Researcher: The site on this target, a lasso peptide biosynthesis PqqD family chaperone from Actinomycetes, combines an exposed strand edge, a greasy groove and acidic helix residues. How does a nanobody satisfy all three?

The target is MPFTLAGHITWTRTEYGMVLLDEAKGAYWNLNPTGVTVLQVLLDSGDLDAAAAALVQEHAVDVGTARADADELLSALRSAGLVLERG

The starting nanobody is QVQLVESGGGLVQAGGSLRLSCAASGSIFRYWSMGWYRQAPGKQRELVATISIGGSTNYADSVKGRFTISRDNAKNTVYLQMNSLKPEDTAVYYCRHINKMLEILDNYWGQGTQVTVSS

This is the structural model for those sequences.
């Protein structure tokens, strides 16, 4: 499990995705249902290819697009300080 | 944290041009798609233009052909070139990071940069 939510992050599932609260910064983030799918796969396995496969299953997109989208989400999550990579 | 500072607004006559800049502080600029929004008095904010990490662009119909969004990753800056300006383009313009799946739910939009187009 190479990724984890940062320690200051709490979250609540909603009917339209997930809300993450960064308690250190007082910032709220919305993750849509597609984003929840990607996040869960990354937290479970850390495997971007698996996250892309999950996106392909949910949508009529090619694997290249799905991989780029998953990679962009992971980069956004890390740069926003929502997700950390374990060593 | 990343701060975004809009600039380049001003007063211009219809038919004129302005170039807006959005300078980002911090190292994460190149990892985000970017968008320009505008809000006219008494109206809801609307998305005007977007540019992806890879450089793909999209525009609102009302500005297509007149506005051009671009980015310079070396300078951590997004630009909005606005040509053939009309009075209806009058608004405060804001820039933001965007992502297809992740959105900040922050009601603070900063000061933006005012564009006023006189007839």
């Amino acid at each position: 499990m190479p990724f984890t939510l940062a320690g200051h992050i709490t979250w609540t599932r909603t009917e339209y995705g997930m809300v993450l609260l960064d308690e250190a910064k007082g910032a709220y983030w919305n993750l849509n249902p597609t984003g929840v799918t990607v996040l869960q796969v990354l937290l479970d396995s850390g495997d971007l290819d698996a996250a892309a496969a999950a996106l392909v299953q949910e949508h009529a997109v090619d694997v290249g697009t799905a991989r780029a989208d998953a990679d962009e989400l992971l980069s956004a999550l890390r740069s926003a300080g929502l997700v950390l990579e374990r060593g | 944290q990343v701060q975004l500072v809009e600039s380049g607004g001003g007063l211009v006559q219809a038919g004129g041009s302005l170039r807006l800049s959005c300078a980002a502080s911090g190292s994460i600029f190149r990892y985000w798609s970017m968008g320009w929004y505008r809000q006219a008095p008494g109206k809801q904010r609307e998305l005007v233009a977007t540019i992806s990490i890879g450089g793909s662009t999209n525009y609102a119909d009302s500005v297509k052909g007149r506005f051009t969004i671009s980015r310079d990753n070396a300078k951590n800056t997004v630009y909005l070139q606005m040509n053939s300006l009309k009075p209806e383009d009058t608004a405060v313009y804001y820039c933001r990071h965007i992502n297809k799946m992740l959105e900040i739910l922050d009601n603070y939009w900063g000061q933006g940069t005012q564009v006023t187009v006189s007839s």

Modeller: Initially, the binder's CDR3 pairs with the target strand at Tyr28 and Asn30 and fills the groove beside it, while CDR1 and CDR2 rest on the helix bearing target Glu72 and Ser79. Numbering is sequential along each chain, with no antibody scheme. Every structure and outcome here is computed, not measured.

Researcher: Would Ile53→Thr + Leu102→Asn + Glu103→Pro in the binder be expected to raise or lower binding?

Modeller: Lower it sharply, most likely, and no reliable pose emerges. Leu102 sits among target Trp29, Leu31 and Leu73, an oily setting for an amide. Proline also lacks the backbone NH used in strand pairing, where Glu103 meets target Asn30. Either could be responsible.

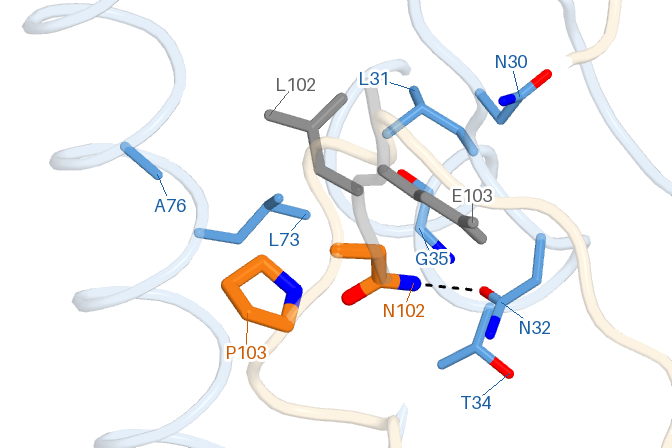
Leu102→Asn and Glu103→Pro near target Asn30, Leu31 and Leu73, with old side chains gray, new ones orange and target residues blue. The close-ups each come from a single predicted structure, whose polar contacts are dashed; the discussion ignores those that don't recur across predictions.

Researcher: Does Tyr31→Leu + Asn99→Ile + Leu105→Ile bind more tightly than the starting design?

Modeller: No, far less tightly by prediction, with its placement uncertain. Tyr31 and Asn99 lie against target Ser75 and Leu73, respectively. Leu105 pairs with target Tyr28 and covers Val19, Trp29 and Asn30, where isoleucine's earlier branching might fit poorly.

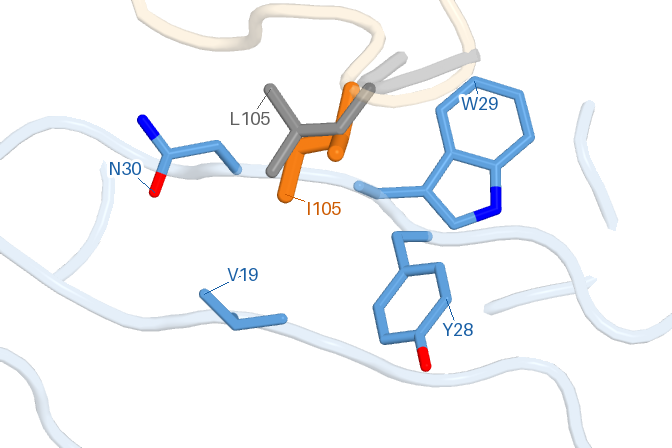
Leu105→Ile beside target Val19, Tyr28, Trp29 and Asn30.

Researcher: What is Trp32→Phe + Leu102→Tyr + Glu103→Tyr likely to do?

Modeller: Likely diminish binding greatly; the model cannot settle on a pose. Trp32 in CDR1 touches target Trp29 and Ala76 and hydrogen-bonds to Ser79, which phenylalanine's ring cannot do. Tyr102 may also overfill the groove.

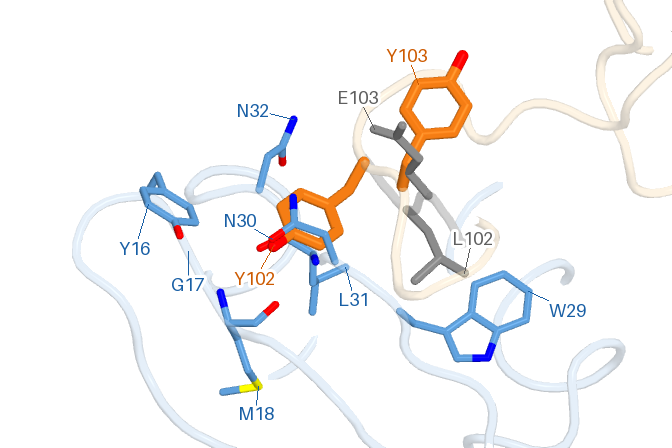
Leu102→Tyr and Glu103→Tyr, laid onto the earlier pose, near target Tyr16, Trp29 and Asn30.

Researcher: Does Trp32→Phe + Met101→Phe + Ile104→Pro make a weaker binder?

Modeller: Yes, it is predicted to be weaker, without a dependable pose. Met101 reaches between target Thr34, Gly35, Asp69 and Leu73, where a rigid ring may be awkward. Proline might distort the paired stretch where Ile104 meets target Trp29, and the Trp32 donor is gone again.

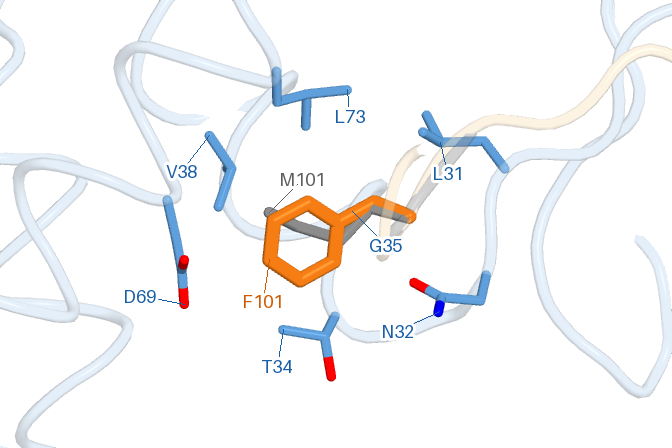
Met101→Phe among target Thr34, Gly35, Asp69 and Leu73.

Researcher: Does Ile98→Val + Leu102→Ile + Ile104→Met retain less affinity than the start?

Modeller: No, it is predicted to hold more, and becomes the current lead. Ile102 keeps target Trp29, Leu31 and Leu73 but gives up Ala76, Leu77 and Leu82. Met104 still leans on Trp29, and position 98 makes no steady contact either way. Binder Met101 trades side contact with target Asn32 for Val38, and binder Tyr31 gains a backbone hydrogen bond to Ser75. The loop may seat better, though no single mutation can take the credit.

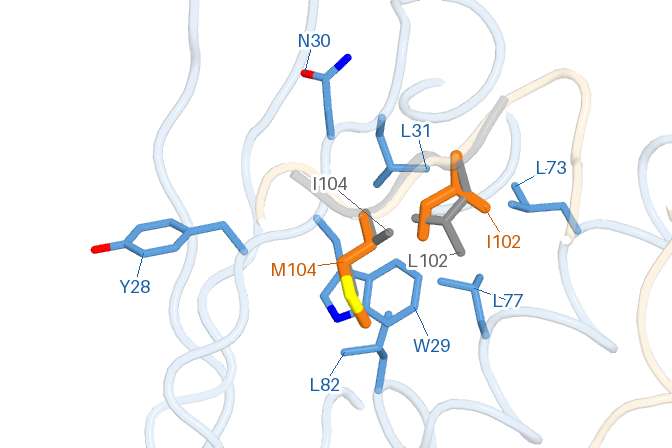
Leu102→Ile and Ile104→Met near target Trp29, Leu31 and Leu73.

Researcher: Against the current lead, should Tyr31→Leu + Ile102→Gly + Glu103→Ala raise or lower binding?

Modeller: Lower it greatly, most likely, leaving the pose unresolved. Glycine removes the side chain covering target Trp29, Leu31 and Leu73 and loosens the loop, making it a plausible culprit. Alanine could in principle keep the backbone bond to target Asn30.

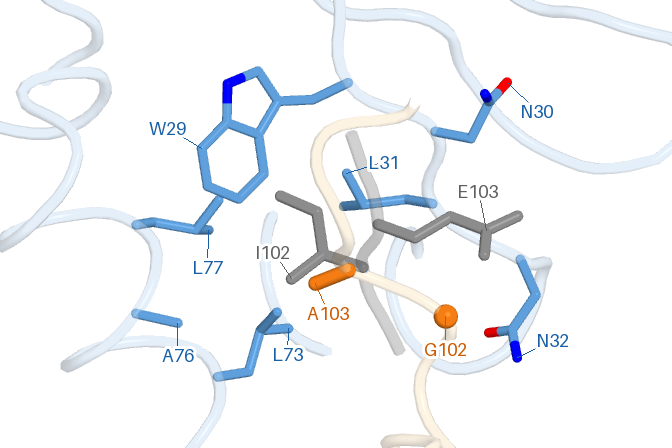
Ile102→Gly and Glu103→Ala near target Trp29, Asn30 and Leu73.

Researcher: Does Asn99→Asp alone bind more tightly?

Modeller: No, much less tightly in the prediction, which yields no trustworthy pose. In the current lead, Asn99 hydrogen-bonds to the backbone of target Glu72. Aspartate has nearly the same shape, but loses the amide donor and brings negative charge to an acidic helix. That probably explains the loss.

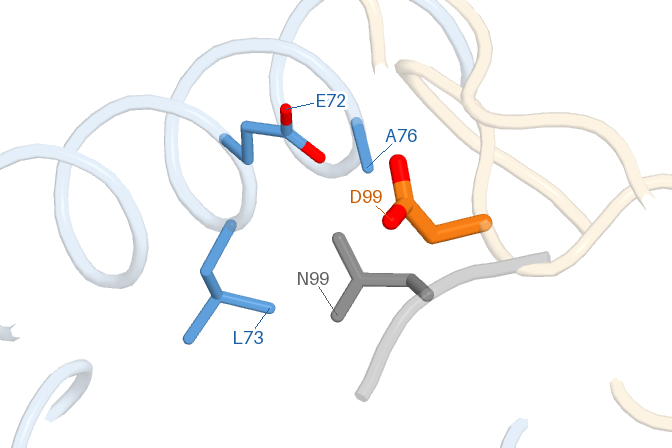
Asn99→Asp, laid onto the earlier pose, beside target Glu72, Leu73 and Ala76.

Researcher: What is Ile53→Thr + Gly55→Asp + Met104→Leu likely to do?

Modeller: Likely nothing appreciable, so the current lead stays. In CDR2, Thr53 exchanges packing on target Glu72 for hydrogen bonds, and Asp55 finds no lasting partner. Leu104 covers target Trp29 as methionine does, while binder Tyr31 loses its bond to Ser75. These positions may be tolerant, or the effects may cancel.

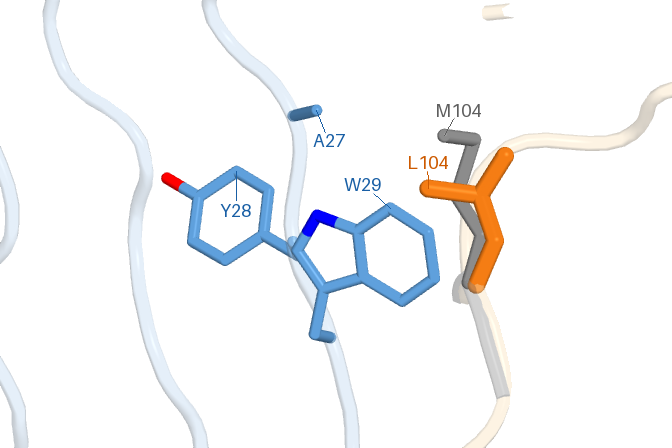
Met104→Leu beside target Ala27, Tyr28 and Trp29.

Researcher: Is Met101→Ser + Leu105→Phe + Asp106→His a weaker binder?

Modeller: Yes, far weaker as modelled, and it cannot be placed with confidence. Serine is too short to reach as Met101 does toward target Val38 and Leu73. Meanwhile, rings replace Leu105 on the target strand and Asp106, which only grazes it. Their effects cannot be separated.

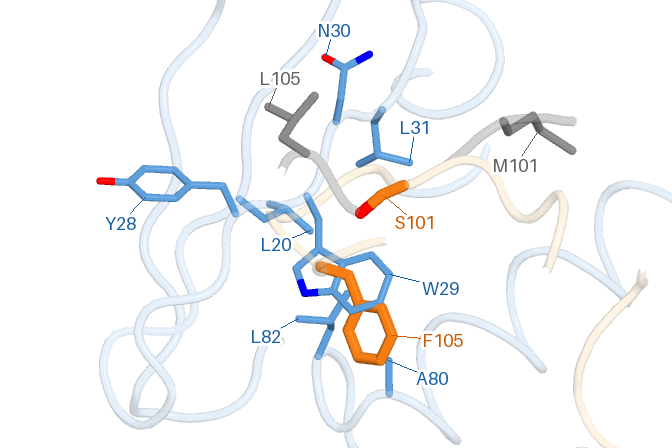
Met101→Ser and Leu105→Phe, laid onto the earlier pose, near target Tyr28, Trp29 and Leu31.

Researcher: Does Met101→Phe by itself retain less affinity?

Modeller: Yes, it is predicted to retain much less. The ring keeps the backbone bond to target Asn32 and most neighbours, touching Leu55 instead of Val38. However, binder Tyr31 and Asn99 lose their hydrogen bonds to the target helix. I infer that the pocket takes a ring only by disturbing the surrounding fit.

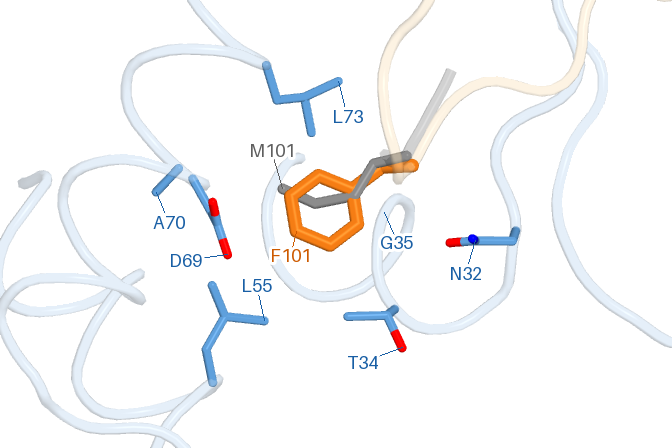
Met101→Phe among target Thr34, Gly35, Leu55 and Leu73.

Researcher: Would Asp106→Asn be expected to raise or lower binding?

Modeller: Raise it, most likely, and this mutant becomes the current lead. Aspartate scarcely meets the target, whereas asparagine hydrogen-bonds to the backbone of target Gly26 and Tyr28. An amide can donate to backbone carbonyls where a carboxylate cannot, which seems to outweigh binder Leu105 losing contact with Trp29.

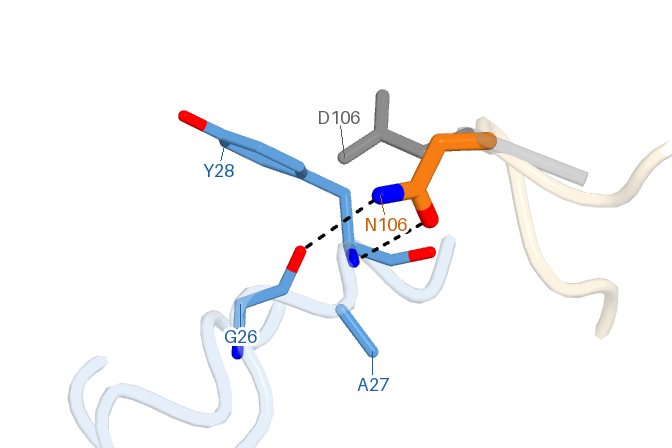
Asp106→Asn beside target Gly26, Ala27 and Tyr28.

Researcher: Does Tyr31→Phe + Asn99→Lys + Asn106→Leu bind more tightly?

Modeller: No, it is computed to bind far less tightly, with no clear pose. Both amides that bond to target backbone disappear. Leucine cannot replace those bonds at Gly26 and Tyr28, and lysine may be too long beside Glu72 despite its complementary charge.

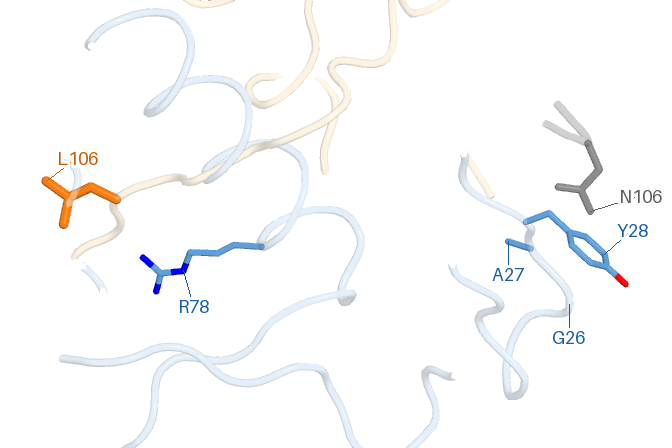
Asn106→Leu, laid onto the earlier pose, near target Gly26, Ala27 and Tyr28.

Researcher: What should Ile28→Val + Asn99→Val + Leu105→Ile do to binding?

Modeller: Likely diminish it severely, and the docking is uncertain. Binder residue 28 shrinks where it touches target Ser79, Val99 cannot donate a side-chain bond to Glu72, and Leu105 changes shape against Tyr28 and Asn30. Losing the amide may suffice, given Asn99→Asp.

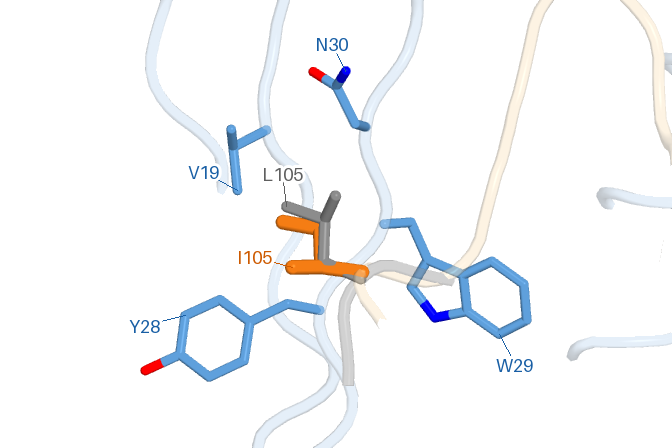
Leu105→Ile against target Val19, Tyr28, Trp29 and Asn30.

Researcher: Does Met101→His give a weaker binder?

Modeller: Yes, a much weaker one by prediction, lacking a convincing pose. Histidine puts a polar ring where methionine threads past target Gly35 to Val38 and Leu73. Together with the phenylalanine result, this suggests the pocket prefers a slim, flexible, nonpolar chain.

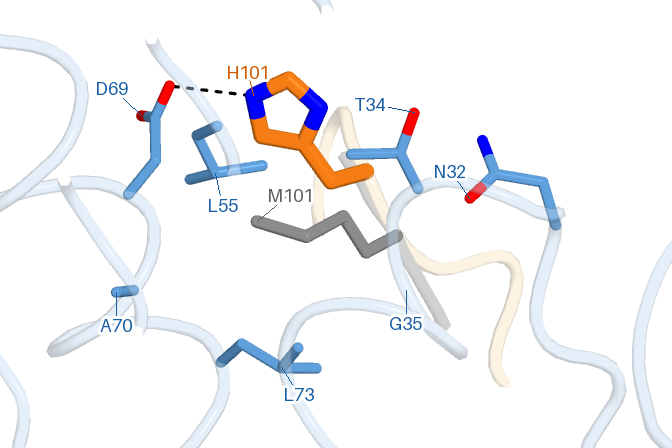
Met101→His among target Thr34, Gly35, Asp69 and Leu73.

Researcher: Does Ser33→Gly + Asn58→Asp + Asn107→Gly retain less affinity?

Modeller: No, it is expected to hold more, so it takes over as the current lead. Gly33 gives up serine's hydrogen bond to target Glu72, and positions 58 and 107 have no steady target contact before or after. Binder Asn106 gains packing on target Tyr28. Glycine next door might let it settle, but the contacts do not really explain the gain.

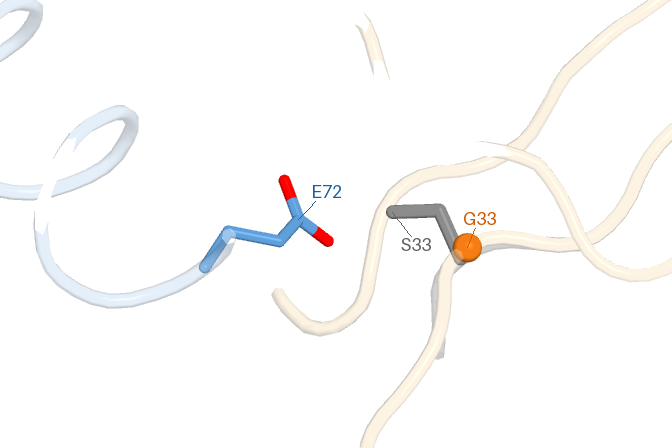
Ser33→Gly near target Glu72.

Researcher: Should Ile53→Met + Met101→Val + Ile102→Trp raise or lower binding?

Modeller: Lower it markedly, most likely; no credible pose results. Valine probably underfills the Met101 pocket, while tryptophan may crowd target Trp29, Leu31 and Leu73. Replacing Ile53 also alters the contact with target Glu72.

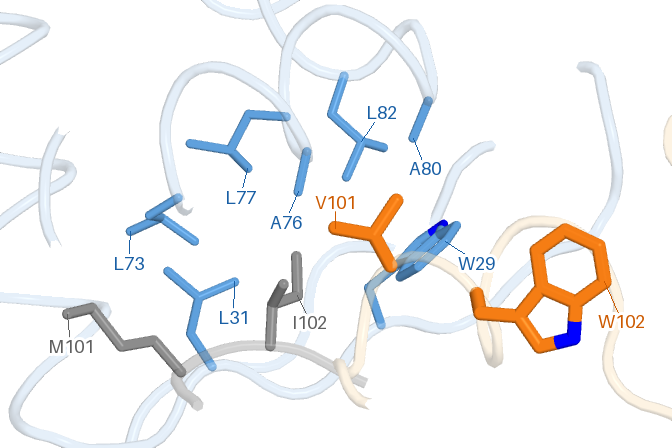
Met101→Val and Ile102→Trp, laid onto the earlier pose, near target Trp29, Leu31 and Leu73.

Researcher: Does Lys100→Arg + Met101→Leu + Asn106→Tyr bind more tightly?

Modeller: No, the prediction is far less tightly. Arg100 keeps the salt bridge to target Asp69 but loses the packing there. Leu101 falls short of Val38, and Tyr106 touches Tyr28 without asparagine's bonds to the backbone. Binder Ile53 also loses its bond to Glu72, and Asn99 its contact with Leu73. These losses probably add up.

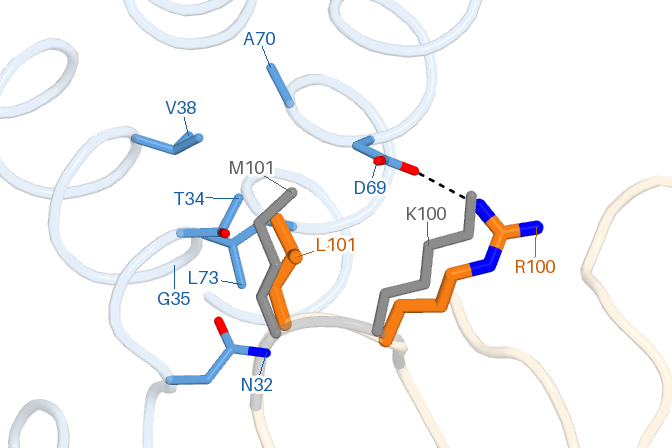
Met101→Leu and Lys100→Arg near target Asn32, Val38 and Asp69.

Researcher: What is Ile53→Ala + Ile102→Arg + Asn106→Asp likely to do?

Modeller: Likely diminish binding heavily, with the pose left in doubt. Arginine brings charge into the groove at target Trp29, Leu31 and Leu73, and alanine offers less surface to Glu72. Asp106 undoes a mutation that helps on its own.

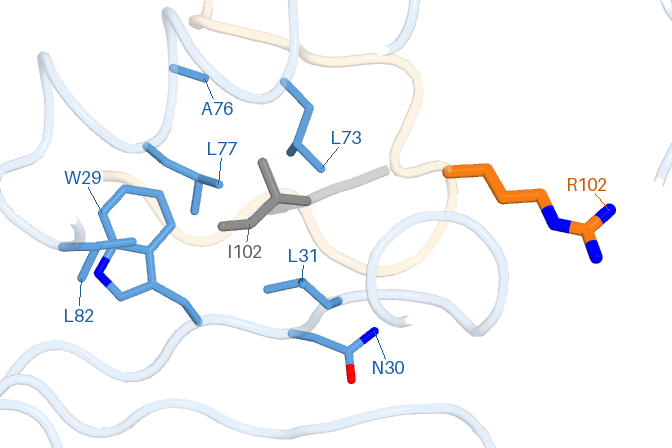
Ile102→Arg, laid onto the earlier pose, among target Trp29, Leu31 and Leu73.

Researcher: Which design comes out best overall?

Modeller: The one carrying Ser33→Gly + Asn58→Asp + Ile98→Val + Leu102→Ile + Ile104→Met + Asp106→Asn + Asn107→Gly. It is predicted to bind far better than the start, with a confidently modelled interface.

Its sequence is QVQLVESGGGLVQAGGSLRLSCAASGSIFRYWGMGWYRQAPGKQRELVATISIGGSTDYADSVKGRFTISRDNAKNTVYLQMNSLKPEDTAVYYCRHVNKMIEMLNGYWGQGTQVTVSS

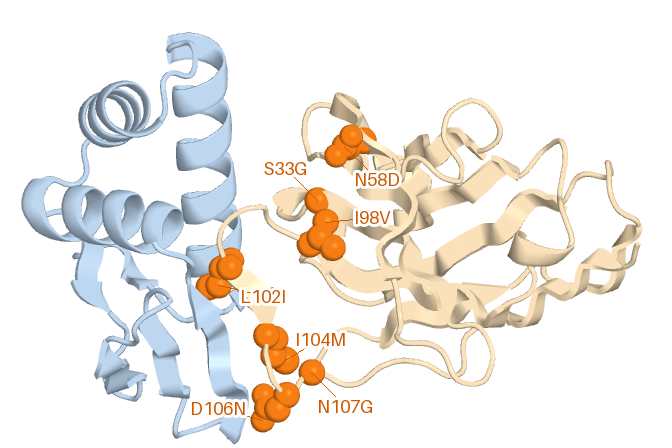
The final complex, with the target pale blue, the binder pale orange and side chains that differ from the start as orange spheres.

Researcher: So what does this target want from a binder?

Modeller: The predictions favor a CDR3 whose backbone at 101, 103 and 105 pairs with target Asn32, Asn30 and Tyr28. They favor flexible methionine at 101, reaching target Val38, and a medium aliphatic residue at 102 against Trp29, Leu31 and Leu73. Asparagines at 99 and 106 bond to target backbone on either side. The best design also keeps Lys100 against target Asp69, Leu105 on the strand, and Tyr31 and Trp32 on the helix, though none is tested alone. Positions 53 and 104 appear more forgiving.

The clearest things to avoid are rings at 101 and carboxylates at 99 or 106. Combined mutants also argue, less directly, against shortening 101, putting polar, bulky or tiny residues at 102, and placing proline in the paired stretch.